# Tuning an antibody Fv against a Thermoproteus PAE0736-like domain

The target was the PAE0736-like N-terminal domain-containing protein from Thermoproteus, possibly just one domain of it: MAVILATTIGGKEAAIARDLCDCLYGQGDTAVVCEPISPGVFYAKFSDKSVLDRCLSMKYFKAMIKRVELYDGVSDSAPSQGYSRARRVGKYIFIKF

Starting Fv, with heavy (H:) and light (L:) chains each numbered sequentially: VH: QVQLVQSGAEVKKPGSSVKVSCKASGGPPGKFGISWVRQAPGQGLEWMGWISTLRGKTNYAQKFQGRVIITADESSNTAYMELNSLKSEDTAVYYCAKFSIGFVKKGGKTVFEQTLIWGQGTMVTVSS VL: DIVLTQTPLSLPVSLGDQASISCRSSQSLLHSNGNNYLHWYLQKPGQSPKLLIYKASNRASGVPDRFSGSGSGTDFTLKISRVEAEDLGVYFCSQSLTVKRITFGAGTKLELK

The predicted pose of the binder on its target:
């Protein structure tokens, strides 16, 4: 599974995260996770990039989501090693190998 | 926050058809997968089929293949289930349902709870 | 299609009893992510079903801790440690290994003796 880190309008992150997972469910992605992190920020785990891109291309998400960054994983603790890039957002660390 | 509101009860004669609507509100239009499930009086739940409202792609239960048509109108955020060639055995409450996620605290951690959100049901009675 | 077989179909109890309901799947519901996509619902007369347990063992929000779910793969169990009057109704399991085709058990009616 892969992860995106997304930026929205502050205060809307929980609703937009739910709406994105509802869209991913609606396209048949069973194992999605969408979680708000902080004002204007959420992450999503997903199984299929083409399904994610189809959802993100909708006018609603284009209007509500300002930035999307792709990562290989997310952890709530510091990674031990074996990554090329890490970004901390709140209590979470987003990792690219 | 997504609500599913269904059309009202119907009384039908054998051999006719029924079309039940299910309007989704409280979310972005055209972004849902909608399942249709029926329940005959005193019986269990019977899945009939599913539609992706974004793509219009459908899956039908084999029992209903050829008699059920599930459609969606993305602009009105409404799904429809049409059941043809009605028989008395089709007397049931018909539900629409969608998967959704809510937030729950579990062991001090916020996690997503996966659930089906159900419409209120539509009673369809088939009698002469 | 994935077939879910519930036992028993009727479960007469006295208030305060422990109750146990089984759901067996014709195929494994264990996803490669380690989750079992088996859920439990309670339906009271005249109402839509309400979620009790999701992903085999997780209590839904607002569900009392007398409800617990267990099992993995093909065999799953719902337990009620002390049955209360509000627990009466029909319990059913459901699988969502793919959200495009879900199935349900036949249901178990929990009723007073």
């Amino acid at each position: 599974m892969a992860v995106i880190l997304a930026t929205t309008i502050g205060g809307k992150e929980a609703a937009i995260a739910r709406d994105l997972c509802d869209c991913l469910y609606g396209q048949g992605d069973t194992a999605v996770v969408c979680e708000p992190i902080s004002p204007g920020v959420f992450y999503a785990k997903f199984s299929d990039k083409s399904v994610l891109d189809r959802c993100l291309s909708m006018k609603y998400f284009k209007a509500m989501i300002k930035r999307v960054e792709l990562y290989d994983g997310v952890s709530d603790s510091a990674p031990s090693q074996g990554y090329s890039r890490a970004r901390r957002v709140g209590k979470y660390i987003f990792i690219k190998f | 926050q997504v609500q599913l509101v269904q059309s009202g009860a119907e009384v039908k004669k054998p051999g006719s058809s029924v079309k039940v609507s299910c309007k989704a509100s409280g979310g972005p239009p055209g972004k849902f997968g909608i399942s249709w499930v029926r329940q005959a009086p005193g019986q269990g739940l019977e899945w009939m089929g599913w539609i992706s409202t974004l793509r219009g792609k459908t899956n039908y239960a084999q029992k209903f293949q050829g008699r059920v048509i599930i459609t969606a109108d993305e602009s009105s955020n409404t799904a429809y289930m049409e059941l043809n060639s009605l028989k008395s055995e089709d007397t049931a409450v018909y539900y629409c349902a969608k998967f959704s996620i809510g937030f729950v605290k579990k062991g001090g951690k916020t996690v997503f709870e996966q659930t089906l959100i159900w419409g209120q049901g539509t009673m369809v009675t088939v009698s002469s | 299609d994935i077939v879910l077989t519930q036992t028993p179909l009727s479960l007469p109890v006295s208030l305060g009893d422990q109750a146990s309901i089984s759901c067996r799947s014709s195929q494994s519901l264990l996803h490669s992510n380690g989750n079992n996509y088996l859920h439990w619902y309670l339906q009271k007369p005249g109402q839509s079903p309400k979620l009790l347990i999701y992903k085999a063992s997780n209590r839904a929000s607002g569900v009392p801790d007398r409800f617990s779910g267990s099992g993995s793969g093909t065999d799953f169990t719902l337990k009620i440690s002390r049955v209360e009057a509000e627990d009466l109704g029909v319990y059913f399991c459901s699988q969502s290994l793919t959200v495009k085709r879900i199935t349900f058990g036949a249901g178990t009616k929990l009723e007073l003796k």

Nothing here was measured, and every structure and outcome came from a prediction model.

## Design 1: H:F99I

Swapping H:Phe99 in CDR-H3 for isoleucine was predicted to make binding far worse. The phenylalanine had rested against the target's Tyr25, and with isoleucine the model could not place the antibody reliably. A branched side chain may be a poor substitute for a flat ring beside that tyrosine. The starting design remained the running best.

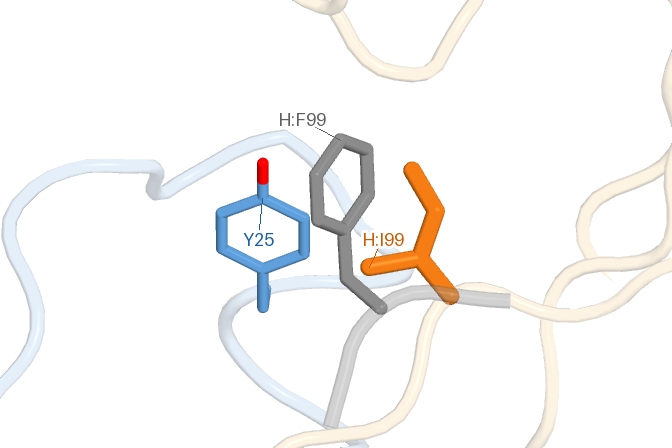
H:F99I beside target Tyr25, with the old side chain in gray, the new one in orange and target residues in blue. Throughout, dashed lines are the polar contacts of just the one model drawn; only those that persist from model to model count as bonds in the text.

## Design 2: H:F103V

With H:F103V, further along CDR-H3, the Fv was predicted to bind better. Phenylalanine had touched target Ala14 and Pro36, whereas valine lay against Arg18, whose long stem offers a nonpolar surface.

H:Ile101 also gained contact with Asp22, and H:Leu54 made a backbone hydrogen bond to Arg54. H:Arg55 moved from the like-charged Arg54 toward Val51, while H:Pro28 left Tyr60. The smaller side chain may have let the whole Fv settle more comfortably. This became the running best.

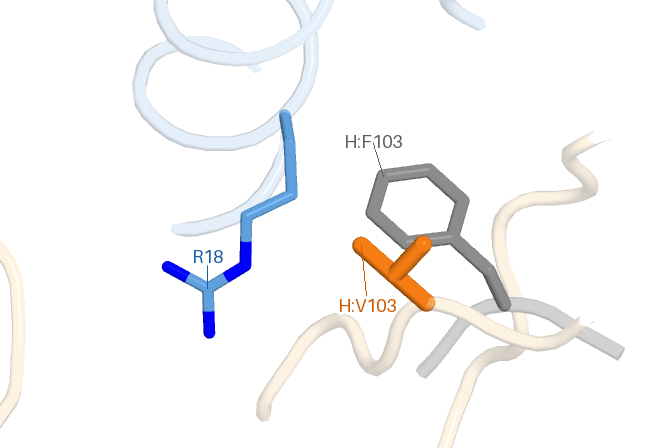
H:F103V near target Arg18, with the old binder overlaid on the new pose.

## Design 3: H:S52Y

The CDR-H2 swap H:S52Y made the Fv far less likely to bind, by the model. Serine had hydrogen-bonded to target Gln27, and the tyrosine version had no dependable pose. Tyrosine also has a hydroxyl, but carries it at the end of a large ring that probably did not fit. The swap was dropped.

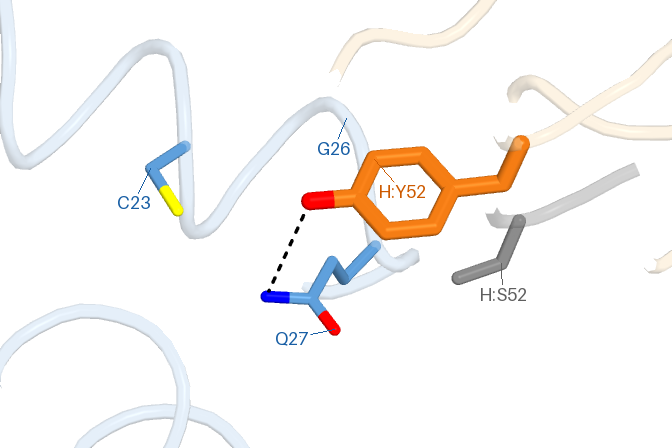
H:S52Y with target Cys23, Gly26 and Gln27.

## Design 4: H:Q114V and L:T98Q

Together, H:Q114V in CDR-H3 and L:T98Q in CDR-L3 were predicted to bind far worse than the running best. H:Gln114 had lain against target Tyr25 and hydrogen-bonded to the Thr30 backbone, while L:Thr98 only grazed Thr30.

No convincing complex emerged. Valine cannot make glutamine's side-chain hydrogen bond, which makes it a plausible culprit, but the swaps were not separated. Neither was kept.

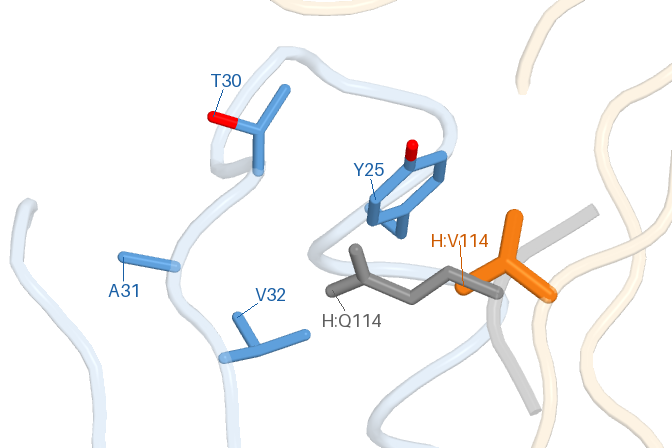
H:Q114V with target Tyr25, Thr30, Ala31 and Val32.

## Design 5: H:F32Y and H:R55L

Combining H:F32Y in CDR-H1 with H:R55L in CDR-H2 gave a design predicted to bind better. H:Tyr32 only brushed target Gln27, as phenylalanine had. H:Arg55 had touched Val51 and hydrogen-bonded to the Gln27 backbone. Leucine gave up that bond but nestled against Gln27, Val51 and Arg54, and L:Lys100 picked up contact with Gly28.

A neutral, hydrophobic side chain plausibly suits a patch bordered by a valine and a positive charge, although this design alone could not assign the credit. Both swaps joined the running best.

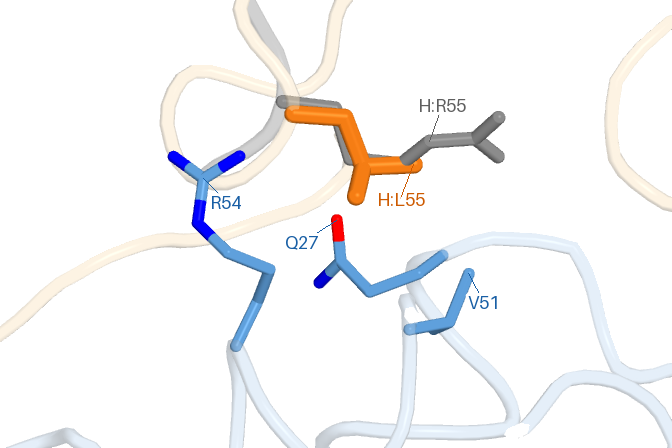
H:R55L among target Gln27, Val51 and Arg54.

## Design 6: L:L97I

Predicted binding was essentially unchanged by L:L97I in CDR-L3. Both residues hydrogen-bonded to target Thr30 through their own backbone, so the shape of the side chain seems to have mattered little. The running best kept its leucine.

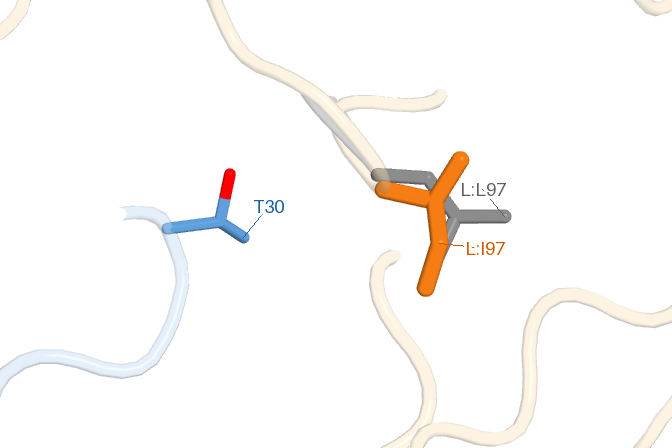
L:L97I next to target Thr30.

## Design 7: H:S52L

The Fv carrying H:S52L was predicted to bind far worse. Leucine touched target Gln27 but could not replace serine's hydrogen bond. H:Trp50 lost its packing against Gln27, H:Leu55 left Val51, and L:Leu97 lost its bond to Thr30.

A new backbone bond from H:Gly33 to Gly26 and a contact from H:Thr110 to Pro36 did not compensate. As with tyrosine, extra bulk probably disturbed a tight spot, and serine stayed.

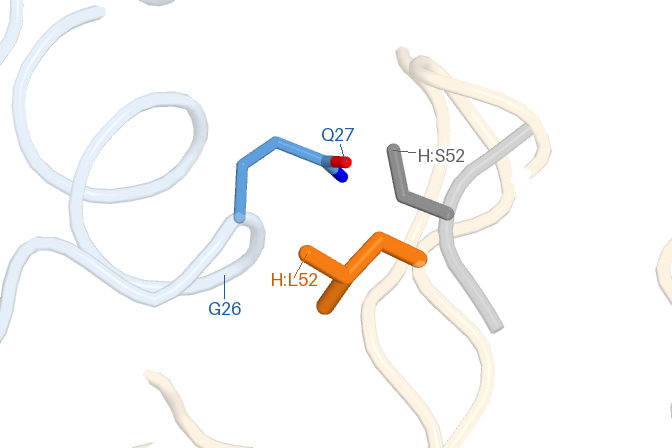
H:S52L with target Gly26 and Gln27.

## Design 8: H:F99H

By the model, H:F99H made the Fv more likely to bind. Histidine lay against target Tyr25 just as phenylalanine had. Elsewhere, H:Lys31 gained a backbone hydrogen bond to Gln27, and H:Ser100 lost its bond to Asp22.

Histidine keeps a flat ring while being smaller and more polar, which may suit this site, though the contacts did not clearly explain the gain. It was carried into the running best.

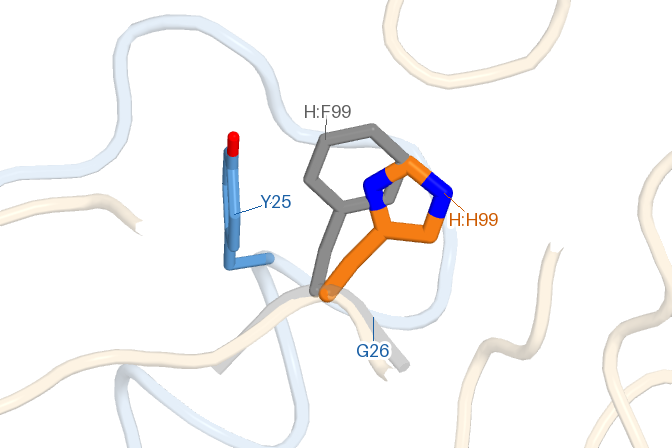
H:F99H beside target Tyr25 and Gly26.

## Design 9: L:Y37K

Changing L:Tyr37 in CDR-L1 to lysine left the Fv predicted to bind worse. Lysine kept tyrosine's contact with target Thr30 and added a hydrogen bond to its backbone, while H:Ser100 regained Asp22.

However, L:His31 came away from Ala31, L:Val99 lost its backbone bond to Thr30, and H:Leu55 left Val51. The tyrosine ring may help hold the light-chain loops against this target loop in a way a flexible lysine cannot. Tyrosine was retained.

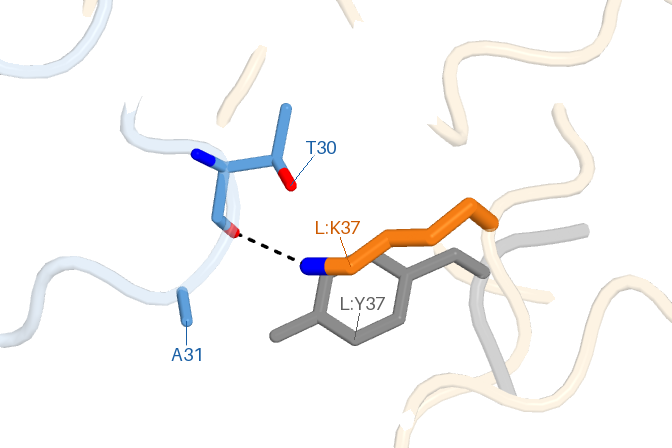
L:Y37K with target Thr30 and Ala31.

## Design 10: H:H99Q and H:Q114I

The CDR-H3 pair H:H99Q and H:Q114I was far less likely to bind, according to the model. Both new side chains still touched target Tyr25, but the ring at H:99 and the hydrogen bond from H:114 to the Thr30 backbone were gone.

L:Tyr37 picked up a bond to that backbone, yet H:Lys31 lost its bond to Gln27, H:Phe112 left Pro36, and L:Val99 no longer packed against Thr30. Either swap could have been responsible, and both were discarded.

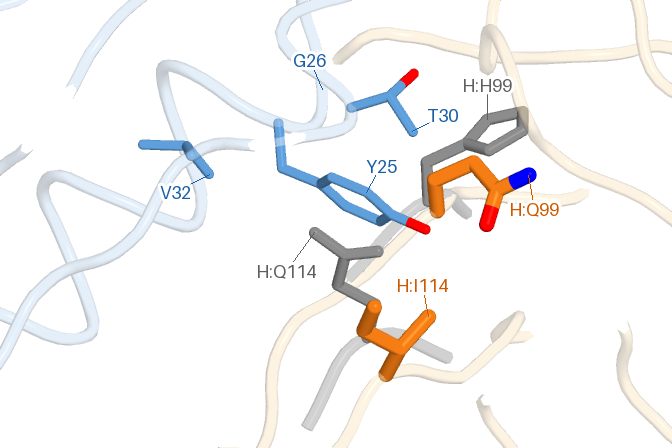
H:Q114I and H:H99Q with target Tyr25, Gly26, Thr30 and Val32.

## Design 11: H:H99N

On its own, H:H99N was predicted to bind worse. Asparagine preserved the contact with target Tyr25, H:Ser100 bonded to Asp22, and L:Ser96 gained a backbone bond to Thr30, so the contacts did not explain the decline. Taken with the isoleucine result, it suggested that an aromatic ring matters more here than polarity or hydrophobicity alone. Histidine stayed.

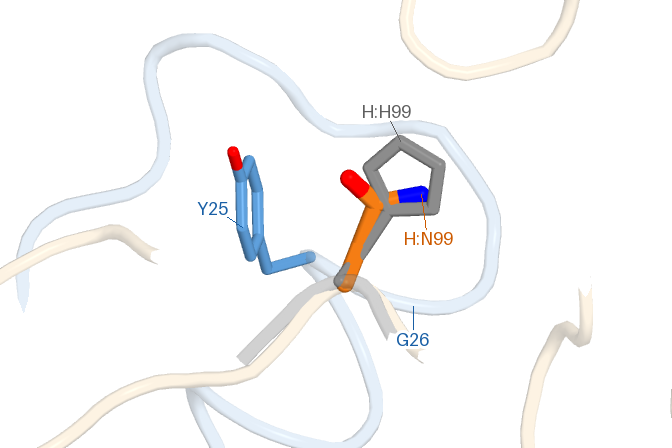
H:H99N beside target Tyr25 and Gly26.

## Design 12: H:S52H

Putting histidine in place of H:Ser52 made predicted binding far worse. It kept the hydrogen bond to target Gln27 and added packing there. Its neighbours suffered, though: H:Leu54 lost Gln27 and Cys55, and H:Lys31 lost its backbone bond to Gln27. The ring apparently crowded out other contacts, and the running best was unchanged.

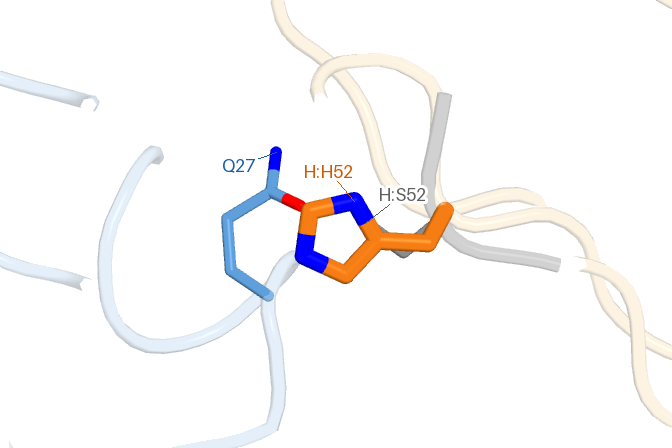
H:S52H against target Gln27.

## Design 13: H:S52N

With H:S52N, the model again rated the Fv far less likely to bind. Asparagine both hydrogen-bonded to target Gln27 and packed against it, but H:Lys31 lost its bond to Gln27, H:Leu54 left Cys55, and H:Leu55 left Gln27.

Every replacement tried here was larger than serine, and all fared badly whether polar or not. Limited space was the simplest reading, and serine was kept.

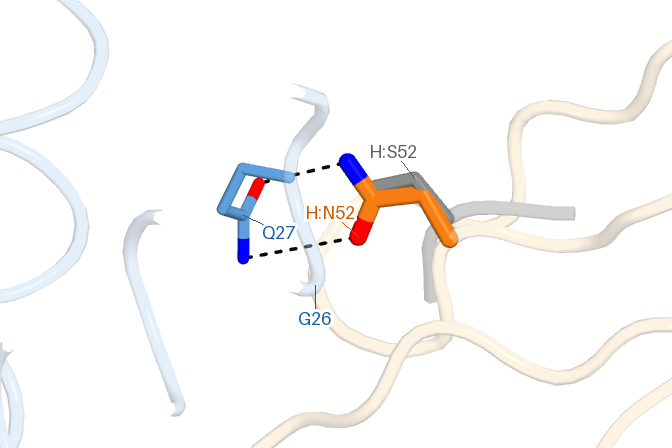
H:S52N with target Gly26 and Gln27.

## Design 14: H:L54V and H:L55Y

The adjacent CDR-H2 swaps H:L54V and H:L55Y were predicted to bind worse as a pair. H:Val54 still touched target Gln27 and Arg54, but lacked leucine's contact with Cys55 and its backbone bond to Arg54. H:Tyr55 lay against Arg54 instead of Gln27 and Val51.

The backbone bonds from H:Lys31 to Gln27 and L:Val99 to Thr30 also disappeared. The leucines seemed to fit this helix better, though the individual effects were unresolved, and both stayed.

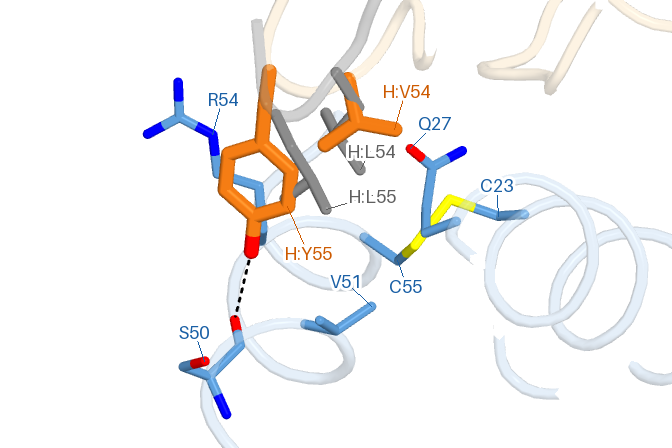
H:L54V and H:L55Y with target Cys23, Gln27, Ser50, Val51, Arg54 and Cys55.

## Design 15: H:I101F

The CDR-H3 swap H:I101F was about as likely to bind as the running best, by the model. Phenylalanine kept the backbone bonds to target Arg18 and Asp22 and the packing against Arg18, Cys21 and Tyr25, while trading Asp22 packing for Val32.

H:Pro28 reached Tyr60, H:Leu54 reached Met58, and H:Ser100 bonded to Asp22. Against that, H:Trp50 lost packing on Gln27, H:Leu55 left Val51, and L:Leu97 lost its Thr30 bond. The ring appeared to fit without any net benefit, so isoleucine remained.

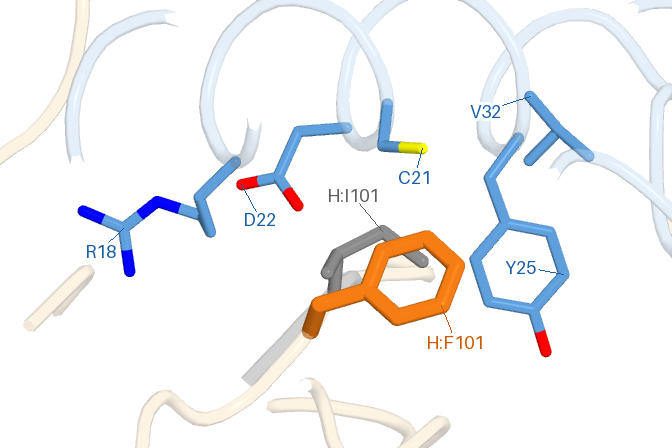
H:I101F among target Arg18, Cys21, Asp22, Tyr25 and Val32.

## Design 16: H:V103I and L:N33D

Pairing H:V103I in CDR-H3 with L:N33D in CDR-L1 produced an Fv predicted to bind better. Isoleucine lay against target Arg18, as valine had. L:Asp33 made fuller contact with Ala31, which asparagine had only skimmed, and no salt bridge appeared. H:Thr110 gained Pro36, while H:Leu54 lost Cys55.

Closer packing at either site could have helped, but neither swap was tested alone. Both entered the running best.

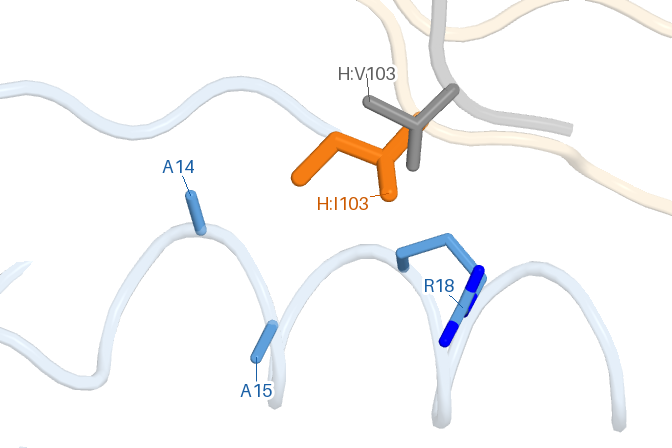
H:V103I with target Ala14, Ala15 and Arg18.

## Design 17: H:L55R

Restoring the original arginine with H:L55R was predicted to make binding worse. Leucine's contacts with target Gln27 and Val51 gave way to packing against Arg54, which brought like charges together. H:Pro28 left Asp22, H:Pro29 left Asp19, and H:Lys31 lost its Gln27 bond, although L:Tyr37 gained one to the Thr30 backbone.

This lone swap supported leucine over arginine independently of H:F32Y, probably through better packing and less repulsion. Leucine was kept.

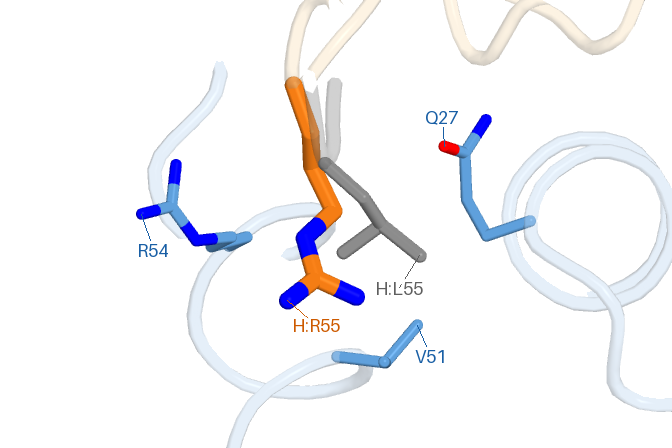
H:L55R with target Gln27, Val51 and Arg54.

## The resulting Fv and what the target wants

Design 16 was the best overall, with a confidently modelled interface, and was predicted to bind far better than the start. It carried H:F32Y, H:R55L, H:F99H, H:F103I and L:N33D.

Its sequence: VH: QVQLVQSGAEVKKPGSSVKVSCKASGGPPGKYGISWVRQAPGQGLEWMGWISTLLGKTNYAQKFQGRVIITADESSNTAYMELNSLKSEDTAVYYCAKHSIGIVKKGGKTVFEQTLIWGQGTMVTVSS VL: DIVLTQTPLSLPVSLGDQASISCRSSQSLLHSDGNNYLHWYLQKPGQSPKLLIYKASNRASGVPDRFSGSGSGTDFTLKISRVEAEDLGVYFCSQSLTVKRITFGAGTKLELK

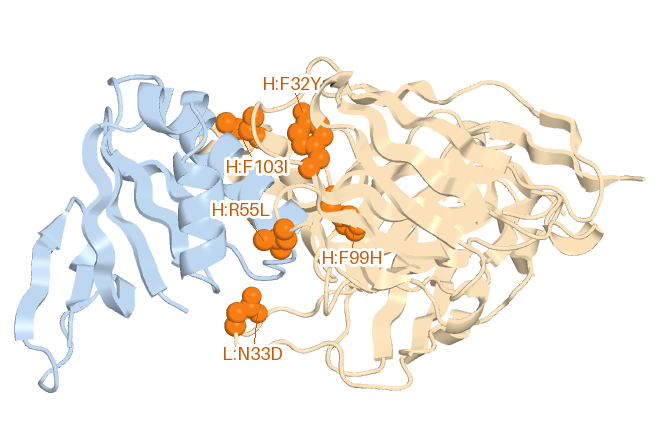
The final complex, with the target in pale blue, the binder in pale orange and side chains that differ from the start as orange spheres.

The predictions favored CDR-H3 covering the target helix from Arg18 to Tyr25. That meant a ring at H:99, preferably histidine, a sizeable hydrophobic residue at H:101, and valine or isoleucine over phenylalanine at H:103. Glutamine at H:114 looked worth preserving for its bond to the Thr30 backbone, though it was only changed in pairs. The H:Lys98 salt bridge to Asp22 and the packing of H:Phe112 also contributed contacts but went untested.

Around target Gln27, Val51 and Arg54, the model preferred a small serine at H:52 and leucines at H:54 and H:55. At the Thr30 and Ala31 loop, it favored tyrosine over lysine at L:37 and accepted leucine or isoleucine at L:97.

The predictions argued against enlarging H:52, removing the ring at H:99, or placing a positive charge beside target Arg54. They also gave little reward for an extra hydrogen bond when the surrounding contacts loosened.